The target was a bacterial DUF86 domain-containing protein, or possibly one domain of it. The binder was a nanobody, numbered here sequentially along its chain, as is the target. Every structure, outcome and effect on binding described below was predicted by computation, and none was measured.

Target sequence: MRSEITDLALRDILHHIDLATEFVANTDLVVFKNDLRTLYAVTRCLEIISEASRRVANDVKIRHPSIGWRQIAAAGNVYRHDYEDVAAQMVWDTVHRALPALRAAVSRELADKLQSPVPPHTHRGTPPPPVDG

Starting nanobody sequence: QVQLQESGGGLVQPGGSLRLSCAASGRTDDPLAMSWFRQAPGKEREFVAVALSLGDMTFYADSVQGRFTVSRDDAKNTVYLQMNSLKPEDTAVYYCAILIAVDDGDIPKYWGQGTQVTVSS

The site on the target comprised helical residues from Arg70 to Val78 and from Gln89 to Ala98, together with loop residues including His81, Asp82, Tyr83 and Val86. In the starting design, the nanobody's CDR1 lay against the first stretch and much of CDR2 against the second. Framework and CDR3 residues gathered around the loop, where the binder's Arg45 and Lys109 formed salt bridges with the target's Asp82.

## Round 1: Ser35

Changing Ser35 to Pro in CDR1 gave a design that ranked lower than the starting one. Serine had both touched and hydrogen-bonded to the target's Tyr83, whereas proline, lacking a hydroxyl, could only touch it. The binder's Val50 also lost contact with Tyr83, and Asp30 lost its hydrogen bond to the target's Gln71. The missing hydroxyl and proline's constrained backbone may both have contributed.

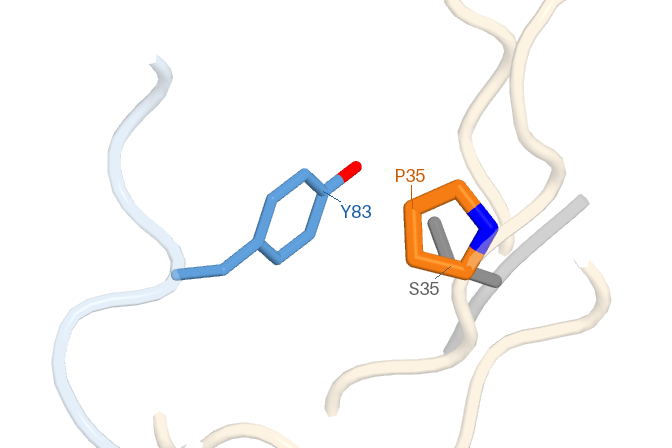
Ser35 to Pro beside Tyr83, with the old side chain in gray, the new one in orange and the target in blue. Each close-up shows one of several predicted models, with close polar atoms joined by dashes; some don't hold up in repeat predictions, and the text doesn't count them.

## Round 2: Asp30

Asp30 to Tyr, also in CDR1, ranked about level with the starting design and was not kept. Aspartate had formed a salt bridge with the target's Arg70 and a hydrogen bond to Gln71, while tyrosine only grazed Arg70. These polar links apparently added little, perhaps because water competed for them.

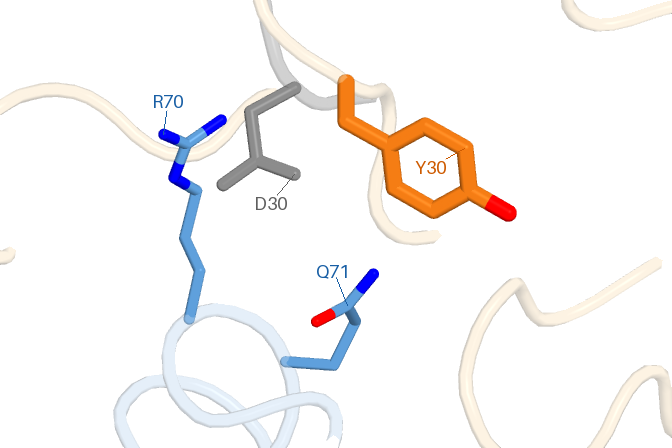
Asp30 to Tyr, with the target's Arg70 and Gln71.

## Round 3: Leu54 and Met57

The paired CDR2 substitutions Leu54 to Asn and Met57 to Asn ranked far lower. Leucine had rested against the target's Gln71 and Ala98, but Asn54 found no lasting partner. Methionine had lain along the target's Asp93 and Arg97, and Asn57 offered just a hydrogen bond to Arg97. The binder's Leu32 also parted from Val78. Short polar side chains probably replaced this nonpolar surface poorly, although the two effects could not be separated.

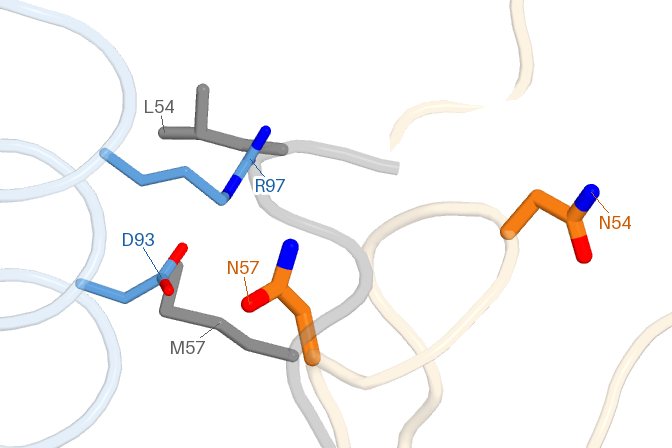
Leu54 to Asn and Met57 to Asn near the target's Asp93 and Arg97, with the old binder laid onto the new pose.

## Round 4: Met57

On its own, Met57 to Trp ranked lower than the starting design. The indole kept methionine's contacts with the target's Asp93 and Arg97 and extended to Thr94 and Ala98, while the binder's Asp30 lost its hydrogen bond to Gln71. Wider contact thus brought no advantage, possibly because a rigid ring fitted the helix less comfortably than a flexible chain.

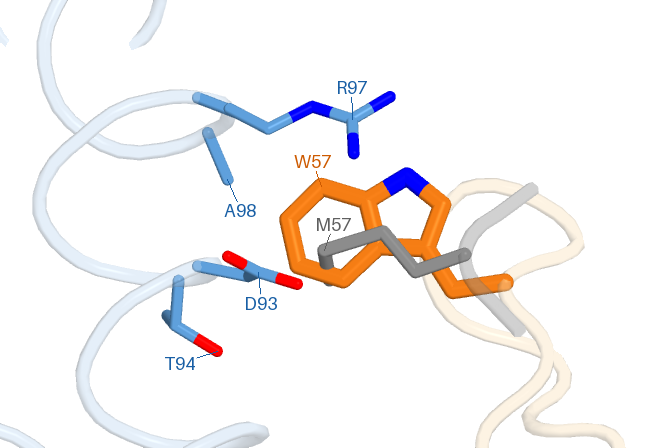
Met57 to Trp, with the target's Asp93, Thr94, Arg97 and Ala98.

## Round 5: Leu99

In CDR3, Leu99 to Asp ranked higher and became the best design so far. Leucine had leaned on the target's His81 and Tyr83. Aspartate instead hydrogen-bonded to Tyr83, and the binder's Lys109 gained a hydrogen bond to the same residue. A tyrosine hydroxyl can both donate and accept such bonds, and satisfying it seems to have outweighed placing a negative charge near the target's Asp82.

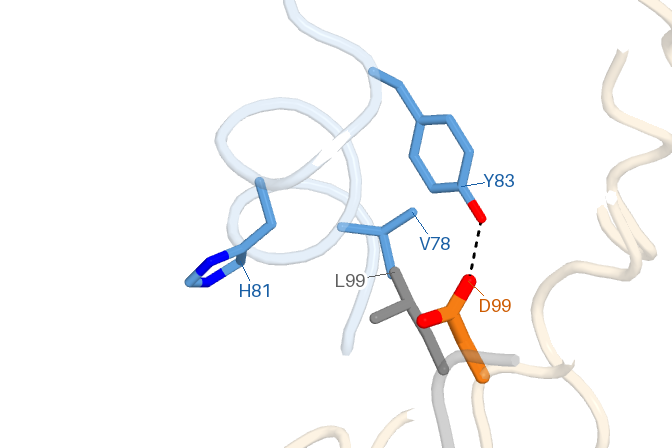
Leu99 to Asp, with the target's Val78, His81 and Tyr83.

## Round 6: Ser53

The ranking scarcely moved with Ser53 to Ala in CDR2, so serine stayed. Both side chains touched the target's Gln71, which suggested that the hydroxyl was dispensable. The binder's Phe37 lost contact with the target's Asp82 at no evident cost.

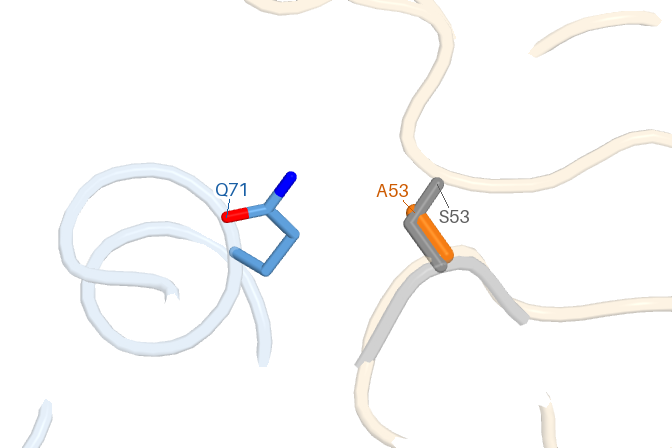
Ser53 to Ala beside the target's Gln71.

## Round 7: Leu32

Leu32 to Ile in CDR1 ranked higher than the best design so far and was carried forward with Asp99. Both isomers met the target's Gln71, Ala74 and Val78, so the contacts did not explain the gain. Isoleucine branches closer to the backbone and may have fitted this largely nonpolar patch more snugly.

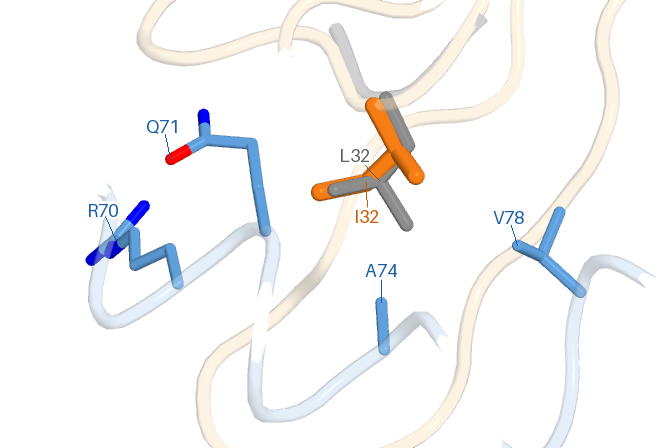
Leu32 to Ile, with the target's Arg70, Gln71, Ala74 and Val78.

## Round 8: Asp106

Asp106 to Glu in CDR3 left the ranking essentially unchanged and was not adopted. Neither residue made sustained contact with the target, and the extra methylene group preserved the charge.

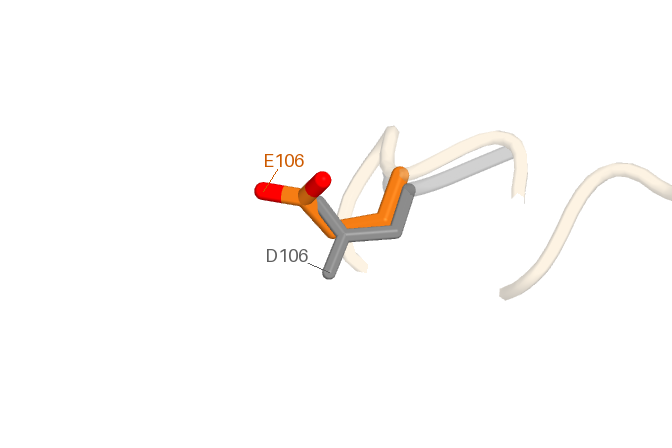
Asp106 to Glu, with no target residue near enough to be drawn.

## Round 9: Asp29

With Asp29 to Phe in CDR1, the design ranked about the same as the best so far, which was retained. Exchanging a charge for an aromatic ring is a large chemical change, but neither side chain engaged the target consistently.

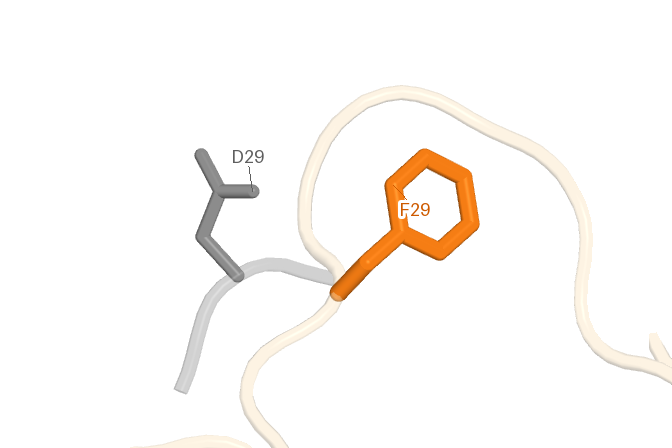
Asp29 to Phe, with the old binder laid onto the new pose and no target residue near enough to be drawn.

## Round 10: Gly55 and Phe59

Combining Gly55 to Tyr with Phe59 to Asp in CDR2 produced a design that ranked far lower. Glycine had only brushed the target's Arg97, whereas Tyr55 touched Arg97 and Ala98 and made a backbone hydrogen bond to Arg97. Asp59 kept phenylalanine's contacts with the target's Val86, Gln89 and Met90, but not with Asp93.

Elsewhere, the binder's Ile32 lost contact with Val78, as did Ser35 and Val50 with Tyr83. These scattered losses suggested that the nanobody had shifted on the site, though neither substitution could be blamed alone.

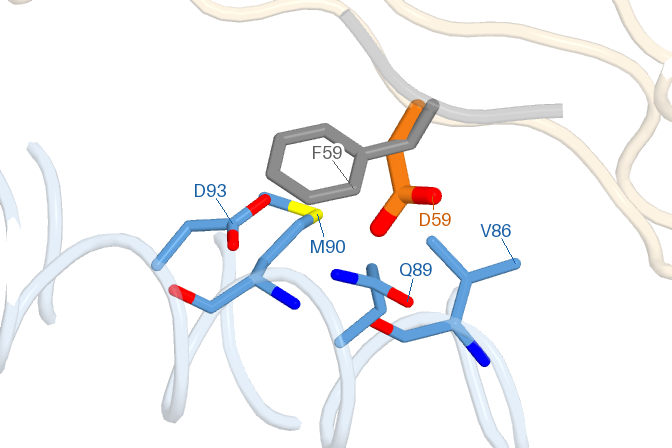
Phe59 to Asp, with the target's Val86, Gln89, Met90 and Asp93.

## Round 11: Asp30

Asp30 to Tyr, now in the design carrying Ile32 and Asp99, ranked on a par with that design and was set aside. Tyrosine lay against the target's Arg70 and replaced the salt bridge with a hydrogen bond. As in round 2, the charge pair appeared to be optional.

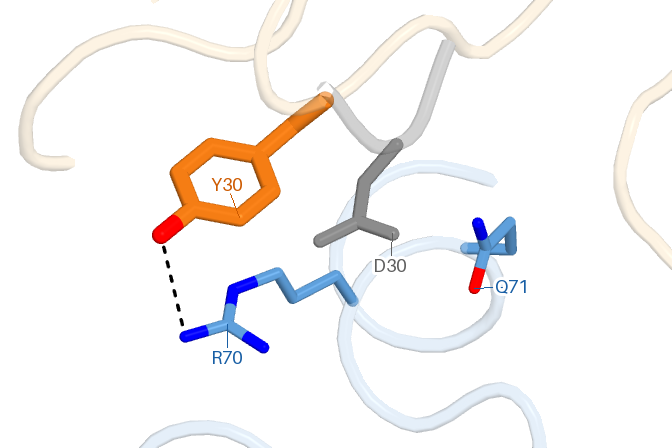
Asp30 to Tyr in the later design, with the target's Arg70 and Gln71.

## Round 12: Phe59

Phe59 to Glu ranked neither clearly higher nor lower, and phenylalanine was retained. Glutamate still touched the target's Val86, Gln89 and Met90, but brought its negative charge near Asp93. The binder's Arg45 regained its salt bridge with Asp82 and Asp99 settled against Tyr83, while Leu52 lost contact with the target's Tyr79. Gains and losses may have balanced. An aromatic ring was evidently not essential, and an acid at this position was unlikely to explain round 10 by charge alone.

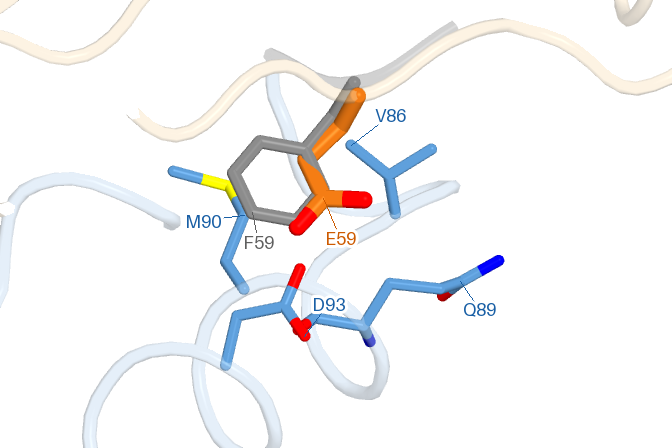
Phe59 to Glu, with the target's Val86, Gln89, Met90 and Asp93.

## Round 13: Leu54

The single substitution Leu54 to Phe ranked far lower than the best design so far. Phenylalanine reached the same target residues, Gln71 and Ala98, but the binder's Ile32, Leu52 and Ser53 lost their contacts with Val78, Tyr79 and Gln71, respectively. The ring was probably too bulky for the space between the helices and displaced its neighbours. Together with round 3, this suggested a need for both nonpolar character and the right size.

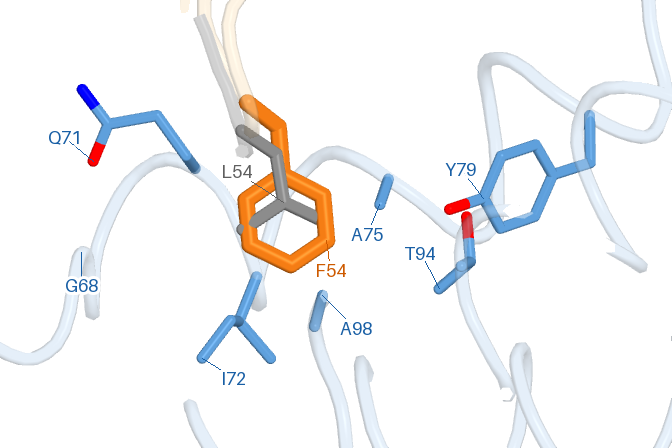
Leu54 to Phe among target residues including Gln71, Ile72, Ala75, Tyr79, Thr94 and Ala98.

## Round 14: Asp30 and Phe59

Made together, Asp30 to Leu and Phe59 to Arg ranked far lower. Leu30 touched the target's Arg70 without the salt bridge. Arg59 formed a salt bridge with the target's Asp93 and stayed against Val86 and Gln89, but lost Met90. The binder's Leu52 and Ser53 also came away from Tyr79 and Gln71. Since both phenylalanine and glutamate had covered Met90, that loss was a plausible contributor, but neither substitution was tested alone.

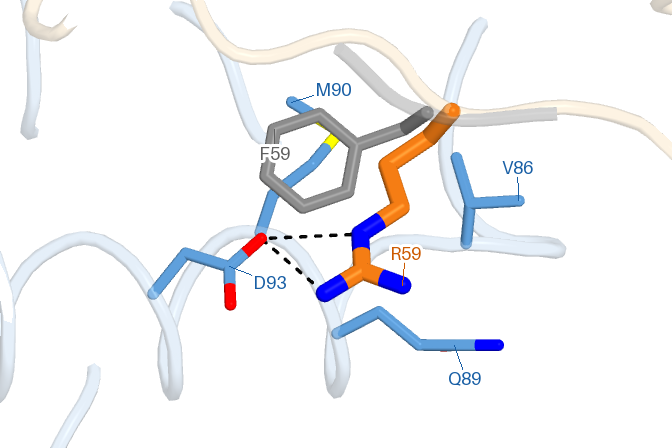
Phe59 to Arg, with the target's Val86, Gln89, Met90 and Asp93.

## Round 15: Ser53 and Pro108

Ser53 to Leu in CDR2, paired with Pro108 to Glu in CDR3, ranked higher, and both were kept. Leu53 met the target's Gln71 as serine had, while position 108 had no lasting target contact before or after. Around the target's loop, the binder's Asp99 came against Tyr83, Ile107 touched His81, and Lys109 hydrogen-bonded to the His81 backbone. Leu52 lost contact with Tyr79. Leucine may have covered Gln71 better, or removing proline may have let CDR3 settle closer, but the credit could not be divided.

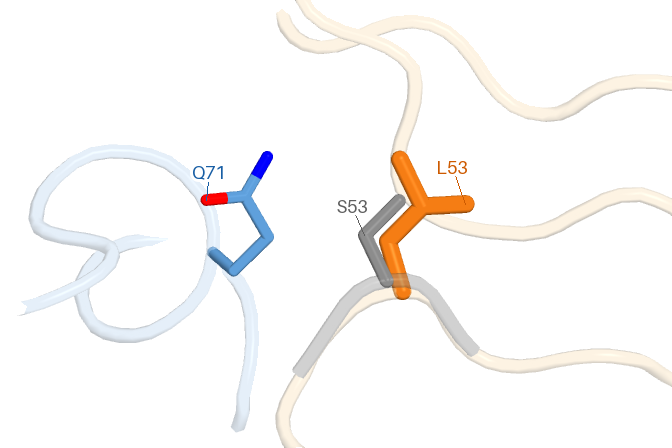
Ser53 to Leu beside the target's Gln71.

## The resulting design and what the target favored

The best design overall carried Leu32 to Ile, Ser53 to Leu, Leu99 to Asp and Pro108 to Glu. It ranked far higher than the starting design, and its interface was predicted with confidence.

Final nanobody sequence: QVQLQESGGGLVQPGGSLRLSCAASGRTDDPIAMSWFRQAPGKEREFVAVALLLGDMTFYADSVQGRFTVSRDDAKNTVYLQMNSLKPEDTAVYYCAIDIAVDDGDIEKYWGQGTQVTVSS

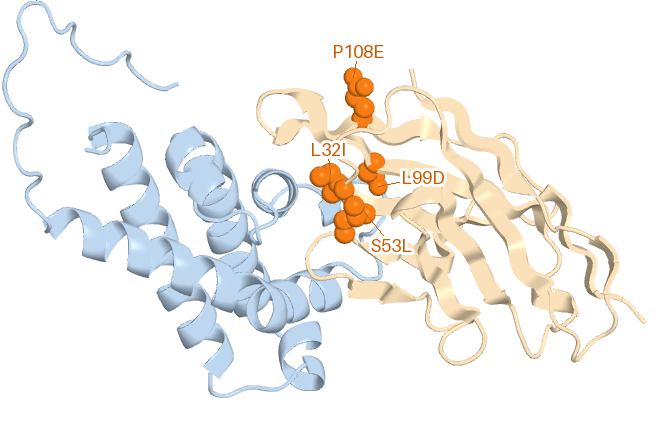
The whole final complex, with the target in pale blue, the binder in pale orange and the side chains that differ from the start as orange spheres.

The predictions favored a binder that surrounded the target's Tyr83 with nonpolar surface from Phe37, Phe47 and Val50 and with hydrogen bonds from Ser35, Asp99 and Lys109, the last also pairing with Asp82. Against the helices they favored medium-sized nonpolar side chains: Ile32 over Ala74 and Val78, Leu54 between Gln71 and Ala98, and Met57 along Asp93 and Arg97. Position 59 accepted phenylalanine or glutamate, both of which reached Met90, and Leu53 and Glu108 were supported only as a pair. The binder's positions 29, 30 and 106 tolerated the single substitutions tried.

The predictions disfavored proline at 35, large rings at 54 or 57, and asparagine at both 54 and 57. Tyr55 with Asp59 and Leu30 with Arg59 were also combinations to avoid, since a new local contact or salt bridge did not make up for a poorer fit across the site.